The starting design is a nanobody modelled against a BrnT family toxin from Desulfoluna. Every structure and every change in binding described here comes from computation, with nothing measured in the lab.

Target: MEIIWDPDKAALNMIKHGVRFSDAEAALWDALALTLEEQVHAGEKRHVTLGMSMTGFLVVVVYVYRGECIRIISARKATKRERKSYGKGI

Starting design: QVQLVESGGGVVQAGGSLRLSCAASGSVSSDDLMAWYRQAPGNVRRLVAAIDVGNGRTNYEDSVRGRFTISRDNAENTVSLQMNSLKPEDTAIYYCNVNKYRNNIVLTSDSWGQGTQVTVSS

This is the structural model for those sequences.
């Protein structure tokens, strides 16, 4: 499974959230990641994962499946409540 | 739904200036991003400049930094792109875009205008 993204979406995401998609993709391989609420946008199912970024902070990543690829749509830092949920995987 | 109408395109000599405008009909909130993209013949559409509606933070593609300025007029619900020191490689169809967010966090939709042609001749 390959992870891809639109470079322009990544640039907008950096403006909006201050998170690089290249850093956030690690959350999709995080063994402790949590699946959050799924979304539907324009008839497309979006998946939401809370996981650890490559540089060591928790992120919420929104992504879709595109054939054999995963495309990242957005990524942001986890809220305080979300960070508690990740640790509580106790 | 947001509908976007671009204007201000045209033909200009190299070194000249143009100002593009984008009028948004419908709701644009402080949670949203507005942007200009461009598409040159034979190429994919690429981000040129973006502005965060709520805080005014901007970003520019490297090749336009220092020459182009994105700005927003909240009272008229418009975003503008001032393009100075135009070069032939700036020739493209320019598109206005808005990314809408719920609660300043969740990307919910994006909308595009029809585009306006900018042609820079030497």
């Amino acid at each position: 499974m390959e992870i891809i993204w639109d470079p322009d979406k990544a640039a907008l995401n950096m403006i909006k959230h201050g998170v690089r998609f290249s850093d956030a993709e690690a959350a999709l391989w995080d063994a402790l990641a949590l699946t959050l609420e799924e979304q539907v946008h324009a008839g497309e199912k979006r998946h939401v994962t809370l996981g650890m970024s490559m540089t060591g902070f928790l992120v919420v990543v929104v992504y879709v499946y595109r054939g054999e690829c995963i495309r990242i749509i957005s990524a942001r830092k986890a809220t305080k409540r979300e960070r508690k949920s990740y640790g509580k995987g106790i | 739904q947001v509908q976007l109408v671009e204007s201000g395109g045209g033909v200009v000599q190299a070194g000249g200036s143009l100002r593009l405008s984008c009028a948004a009909s419908g709701s644009v909130s402080s949670d949203d991003l507005m942007a200009w993209y461009r598409q040159a013949p034979g190429n994919v559409r690429r981000l040129v400049a973006a502005i965060d509606v709520g805080n005014g933070r901007t970003n520019y593609e490297d090749s336009v930094r220092g020459r182009f300025t994105i700005s927003r007029d909240n009272a008229e619900n418009t975003v503008s792109l001032q393009m100075n020191s135009l070069k032939p490689e700036d020739t493209a169809i320019y598109y206005c875009n808005v990314n809408k967010y719920r609660n300043n966090i969740v990307l919910t939709s994006d909308s595009w205008g029809q585009g306006t042609q900018v042609t820079v001749s030497s």

Residues are numbered sequentially along each chain, not by an antibody scheme. The nanobody sits mainly against a target helix. Its framework residues Y37 and L47 cover target D8, with L47 also reaching L12. From the CDR loops, binder L33 and Y101 lie against target K16, N59 meets I15, and D110 forms a salt bridge with K9. Binder T108 reaches H41 on a target strand.

Each variant is built on the working design, the best so far, and replaces it only if predicted to bind better.

Binder L33 in CDR1 rests on target L12 and K16, while N104 in CDR3 grazes K16 and H17. Is L33V/N104Q a weaker or stronger partner for the target?

Prediction: Weaker, it appears. No reliable pose emerges. Valine may be too short to cover the helix, but either substitution could be responsible.

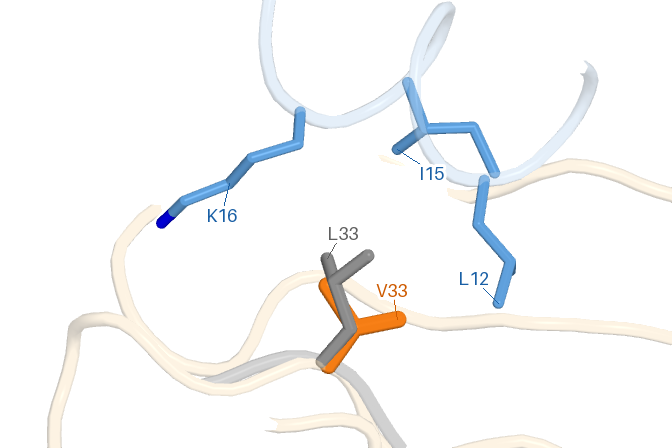
L33V laid onto the earlier pose near target L12, I15 and K16, with the old side chain gray, the new one orange and target residues blue. The close-ups each come from a single predicted structure, whose polar contacts are dashed; the text follows the consensus of the predictions, so the two can differ.

Binder D52 in CDR2 only brushes target K16. Does D52V raise, lower or preserve binding?

Prediction: Lowers it sharply. The variant cannot be placed with confidence. Even with so little contact, an acid beside a lysine probably suits this spot better than a hydrocarbon.

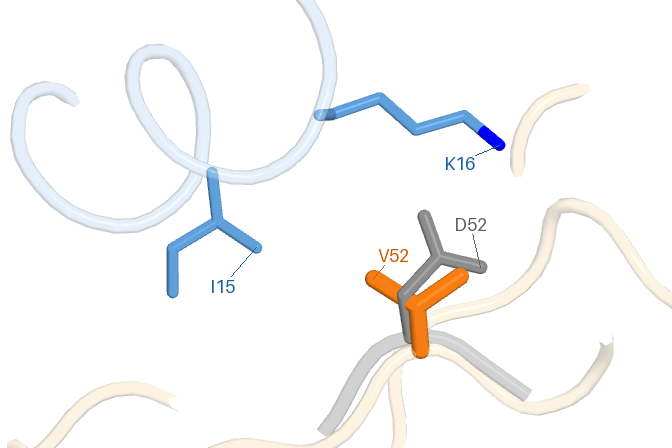
D52V laid onto the earlier pose near target I15 and K16.

Binder N104 lies at the fringe of target K16 and H17. What does N104V do to binding?

Prediction: It weakens binding. The pose is uncertain, though these polar neighbors may prefer a side chain that can hydrogen-bond.

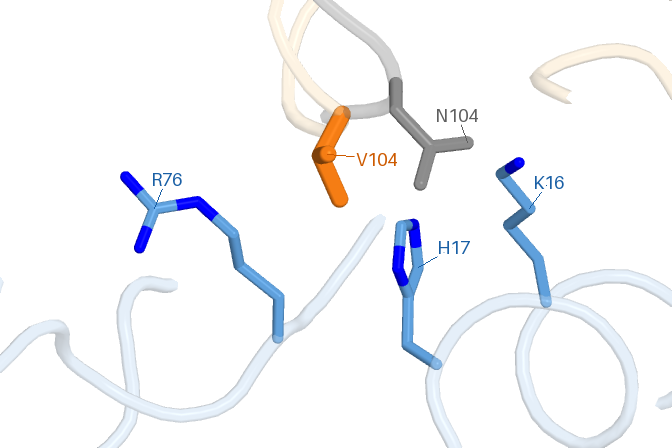
N104V with target K16, H17 and R76.

Binder I105 in CDR3 has no consistent contact with the target. Is I105K a weaker or stronger partner?

Prediction: Weaker, it appears. There is no dependable pose to inspect, but added positive charge may be unwelcome on a target face already bearing lysines and arginines.

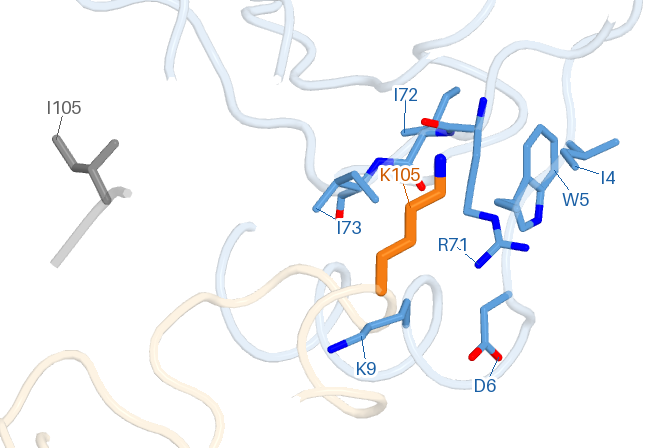
I105K laid onto the earlier pose near target D6, K9, R71 and I73.

Binder L33 contacts target L12 and K16, and T108 in CDR3 makes a backbone hydrogen bond to H41. Does L33I/T108D raise, lower or preserve binding?

Prediction: Raises it, and this becomes the working design. I33 adds target I15 to its contacts. D108 forms a salt bridge with target R46, despite the like charge of E44 nearby, and binder D52 now pairs with K16. Broader hydrophobic cover and charge pairing may both contribute.

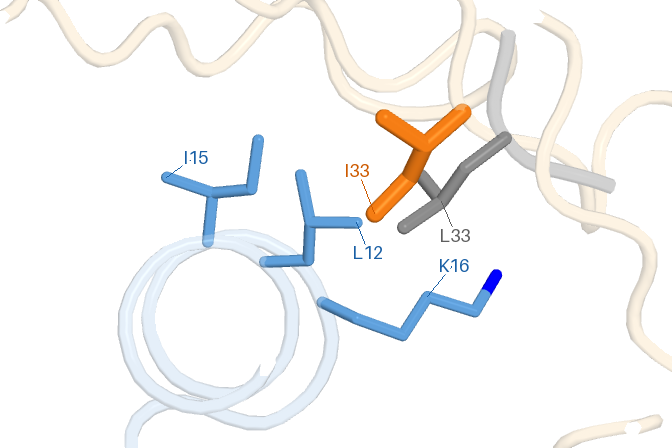
L33I with target L12, I15 and K16.

Binder D31 in CDR1 makes a backbone hydrogen bond to target K16. What does D31E do to binding?

Prediction: Nothing notable; binding holds steady, and D31 stays. The bond persists, as befits a contact that does not depend on side-chain length.

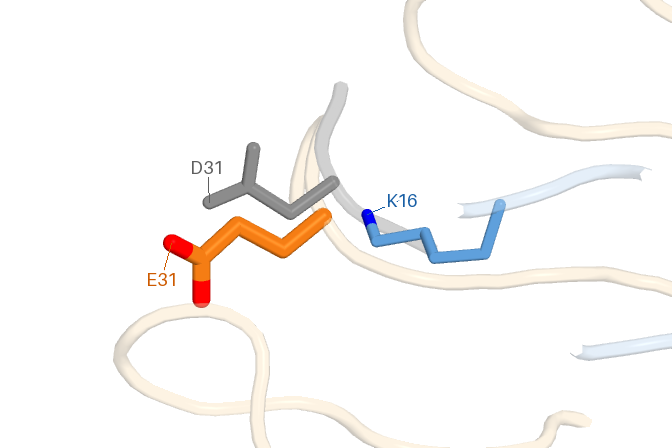
D31E with target K16.

In CDR2, binder A50 lightly touches target L12 and I15, and N55 skims I15 and K16. Is A50E/N55V a weaker or stronger partner?

Prediction: Much weaker, it appears. No trustworthy pose is found. Glutamate would crowd a charge against two hydrophobic residues, a plausible cause, although N55V may share the blame.

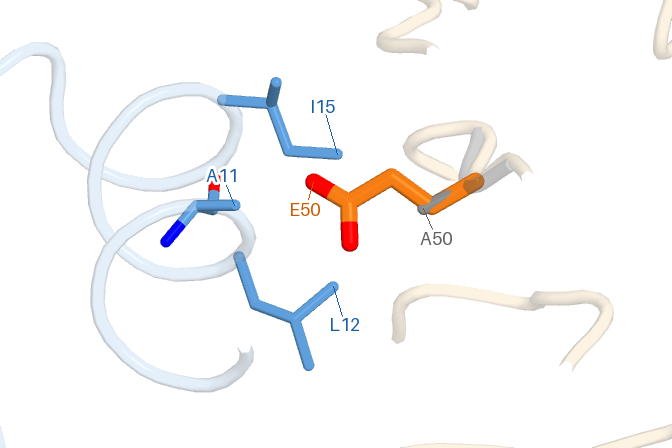
A50E laid onto the earlier pose near target A11, L12 and I15.

Binder D52 now has a salt bridge with target K16. Does D52L raise, lower or preserve binding?

Prediction: Lowers it greatly. Leucine lies against K16 but cannot pair with its charge, and binder V106 loses a backbone hydrogen bond to target R46. As with valine, hydrophobic contact seems a poor replacement for the acid.

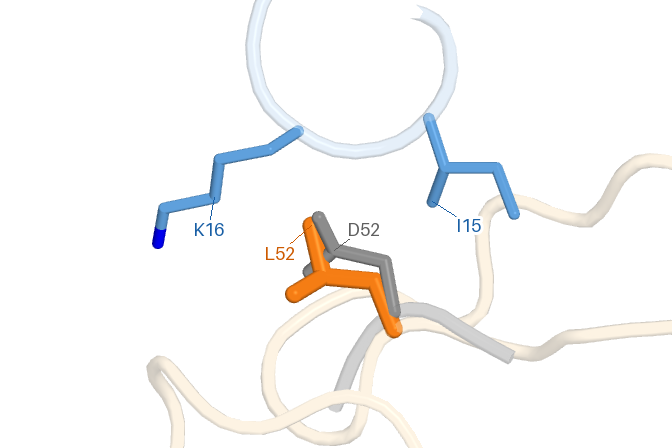
D52L with target I15 and K16.

Binder D31 bonds to target K16 through the backbone, and I33 covers L12, I15 and K16. What does D31S/I33Q do to binding?

Prediction: It weakens binding severely. The pose is unresolved. A polar glutamine on the helix's hydrophobic patch is the likelier culprit, but the two substitutions are not separated.

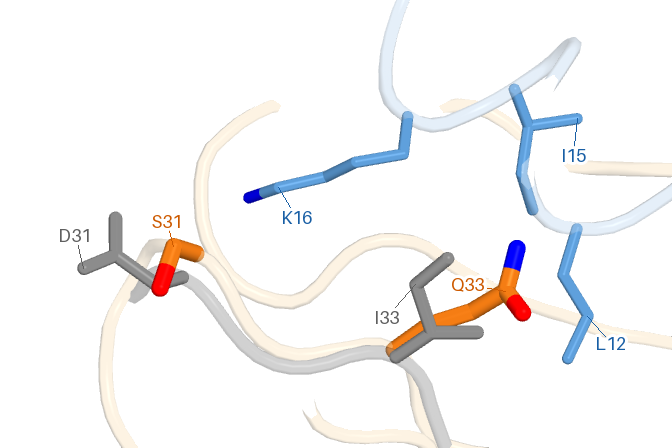
I33Q and D31S laid onto the earlier pose near target L12, I15 and K16.

Binder D108 pairs with target R46 and sits close to E44. Is D108W a weaker or stronger partner?

Prediction: Apparently neither, so D108 stays. Tryptophan spreads over target H41, R46 and I73. That contact, with relief from E44's repulsion, may offset the lost salt bridge.

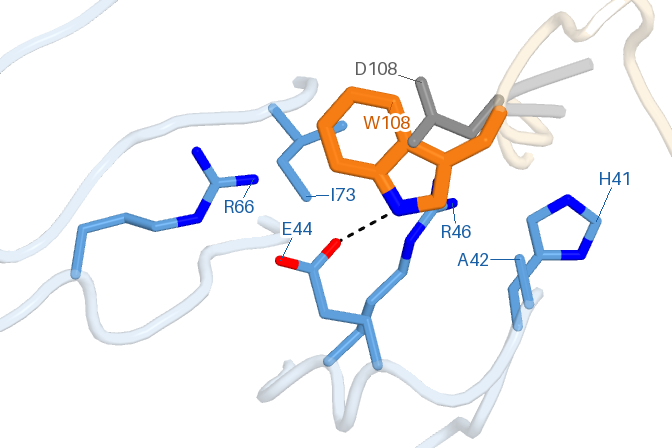
D108W with target H41, E44, R46 and I73.

In CDR3, binder N99 rests against target L12, while L107 makes no lasting contact. Does N99Q/L107P raise, lower or preserve binding?

Prediction: Raises it, and both substitutions join the working design. The longer Q99 keeps L12 and hydrogen-bonds to target K9. P107 settles against target I73 and S74 and makes a backbone hydrogen bond to R46, which binder V106 gives up. Binder I105 gains a backbone bond to H17, and D108 a hydrogen bond to H41. Proline may steady the loop against the strands, though its share of the gain is unknown.

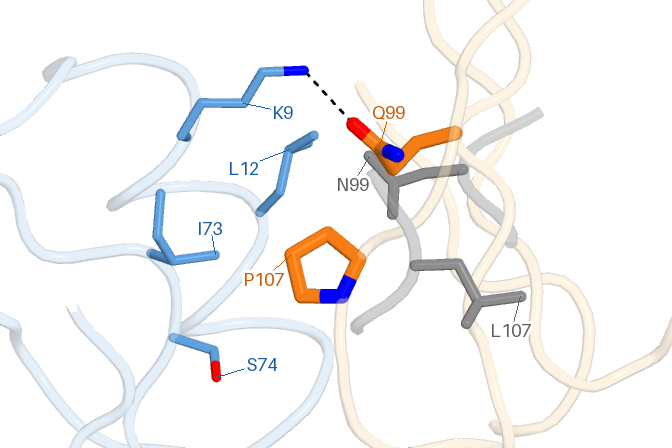
L107P and N99Q with target K9, L12, I73 and S74.

Binder D32 in CDR1 has only glancing contact with target K16, and N59 in CDR2 leans on I15. What does D32E/N59L do to binding?

Prediction: It weakens binding. E32 remains peripheral, L59 covers target A11, L12 and I15, and binder N55 gains a hydrogen bond to the I15 backbone. Binder Q99, however, loses L12, so the new packing may come at the expense of the existing fit.

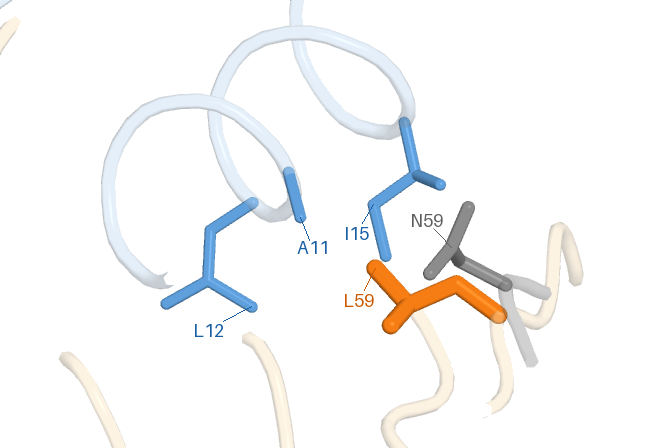
N59L with target A11, L12 and I15.

Binder N55 skims target I15 and K16, and T58, also in CDR2, just reaches I15. Is N55E/T58K a weaker or stronger partner?

Prediction: Apparently neither, and the working design stands. E55 has no regular contact and K58 stays marginal. Binder I33 and D52 lose their packing and salt bridge with target K16, while binder R57 gains a hydrogen bond to its backbone, perhaps in compensation.

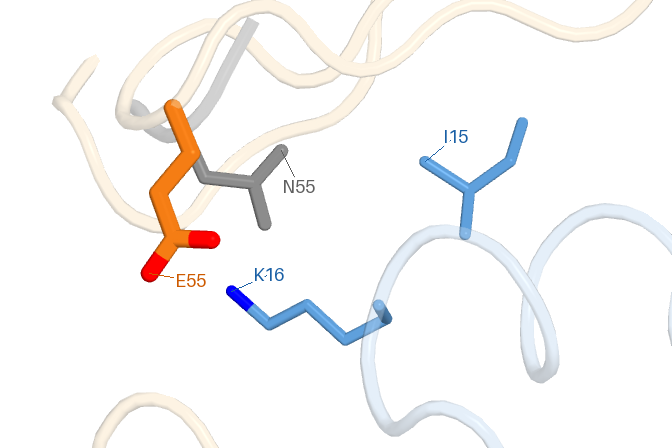
N55E with target I15 and K16.

Binder D52 touches target I15 and pairs with K16, against which Y101 in CDR3 also lies. Does D52Q/Y101Q raise, lower or preserve binding?

Prediction: Lowers it drastically. The nanobody takes a different pose, with Q52 grazing target L32 and Q101 making no sustained contact. Removing both the acid and the ring beside K16 probably undoes an anchor.

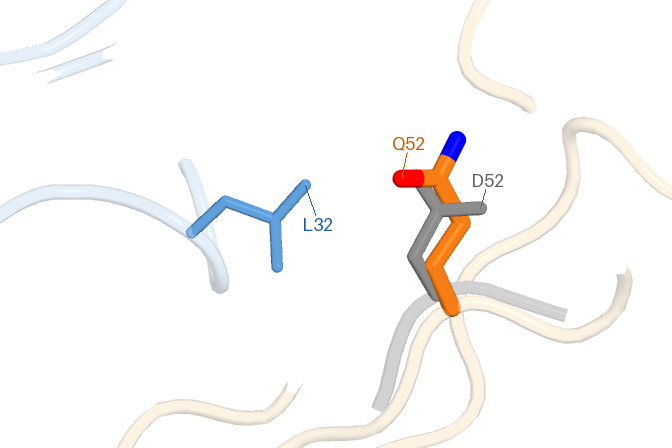
D52Q near target L32, with the old binder laid onto the new pose.

Binder Y101 lies along target K16. What does Y101F do to binding?

Prediction: It weakens binding. The ring still meets K16, and binder N55 gains a hydrogen bond to the target I15 backbone. The hydroxyl seems to matter, but the contacts do not show why.

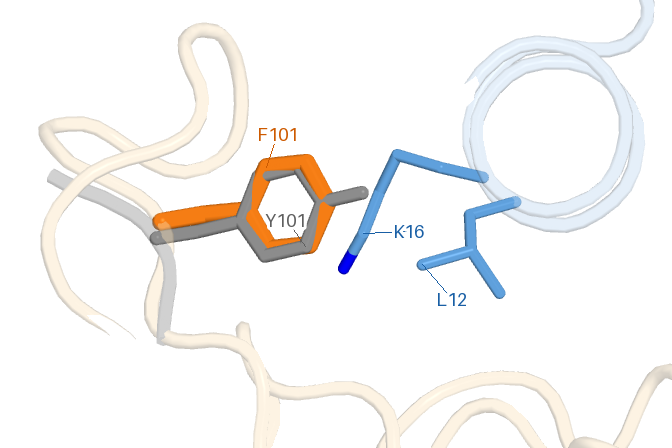
Y101F with target L12 and K16.

Binder D32 sits at the edge of target K16, while D108 both touches and hydrogen-bonds to H41. Is D32E/D108E a weaker or stronger partner?

Prediction: Weaker, it appears. E32 gains nothing, and E108 touches H41 without the hydrogen bond. New bonds from binder S109 to H41 and N55 to I15, both involving backbone, do not rescue the variant. Glutamate may be too long at 108, but D32E is now common to two weaker variants.

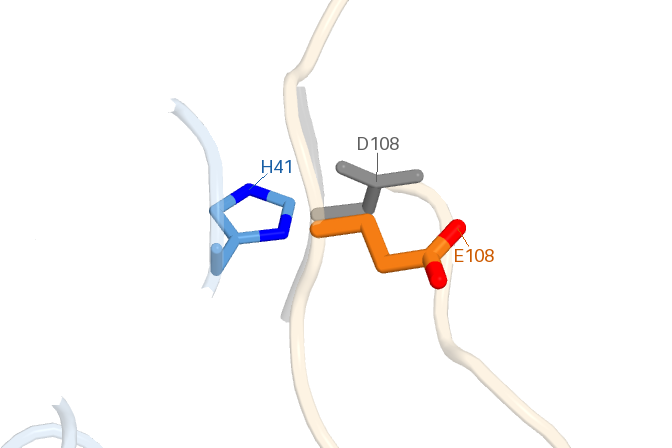
D108E with target H41.

Binder D31 has its backbone bond to target K16, and R57 in CDR2 lies on I15 and hydrogen-bonds to that residue's backbone. Does D31H/R57Q raise, lower or preserve binding?

Prediction: Lowers it. H31 keeps its bond, but Q57 scarcely reaches I15, and binder D52 loses its salt bridge with K16. Arginine's reach may help hold CDR2 on the helix, though D31H could also contribute.

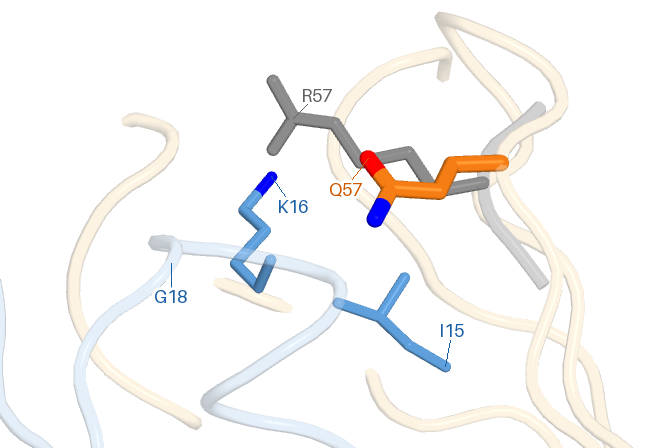
R57Q with target I15, K16 and G18.

Binder I105 now makes a backbone hydrogen bond to target H17. What does I105D do to binding?

Prediction: It strengthens binding, and D105 enters the working design. The backbone bond remains, and the acid forms a salt bridge with target R76. Binder N55 also bonds to the I15 backbone, but it does so in weaker variants too. Charge pairing is the likelier reason, consistent with the earlier loss from lysine here.

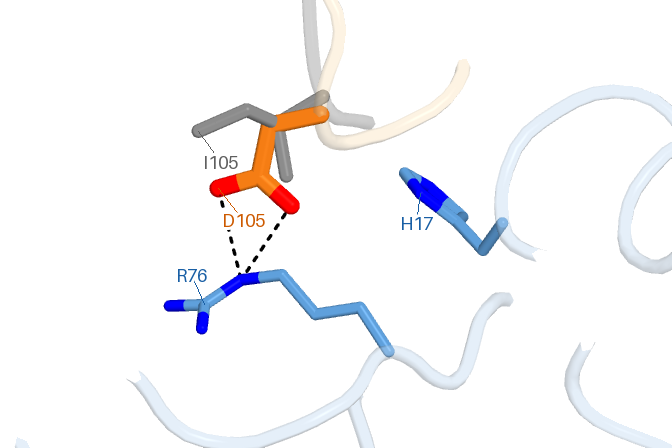
I105D with target H17 and R76.

Binder A50 makes slight contact with target L12 and I15. Is A50V a weaker or stronger partner?

Prediction: Weaker, it appears. Valine presses on both residues, but binder D52 loses its salt bridge with K16, and N55 and R57 lose their hydrogen bonds to the I15 backbone. The extra bulk probably nudges CDR2 away from the helix.

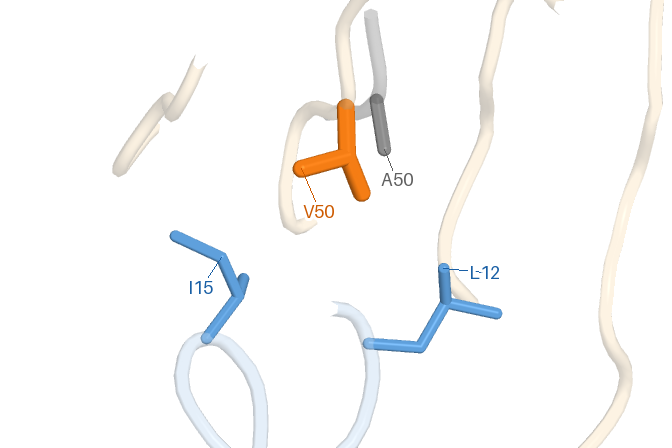
A50V with target L12 and I15.

The best design overall carries L33I/N99Q/I105D/L107P/T108D. It has a confidently modelled interface and is predicted to bind far better than the starting design.

Final design: QVQLVESGGGVVQAGGSLRLSCAASGSVSSDDIMAWYRQAPGNVRRLVAAIDVGNGRTNYEDSVRGRFTISRDNAENTVSLQMNSLKPEDTAIYYCNVQKYRNNDVPDSDSWGQGTQVTVSS

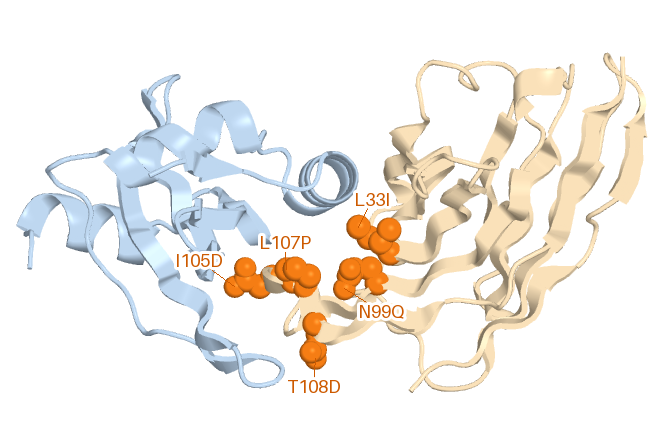
The final complex, with the target pale blue, the binder pale orange and side chains that differ from the start as orange spheres.

The predictions favor a binder that covers the target helix's L12 and I15 with a snug hydrophobic side chain, such as I33, and surrounds target K16 with an acid at binder position 52 and a tyrosine at 101. They favor keeping alanine at 50 and a polar residue at 104, and probably the long R57 beside I15. Binder Y37 and L47 cover target D8, and D110 pairs with K9, although no variant tests these.

In CDR3, the predictions favor an acid at 105 facing target R76, along with the combination of Q99 reaching K9 and P107 resting on I73. Position 108 seems more tolerant, with aspartate and tryptophan faring alike before P107 is added. The changes to avoid are uncharged replacements at 52, extra bulk at 50, lysine at 105, loss of the hydroxyl at 101 and, less certainly, glutamate at 32 or a short or polar residue at 33. Added hydrophobic contact is not expected to help when it disturbs the neighboring interactions.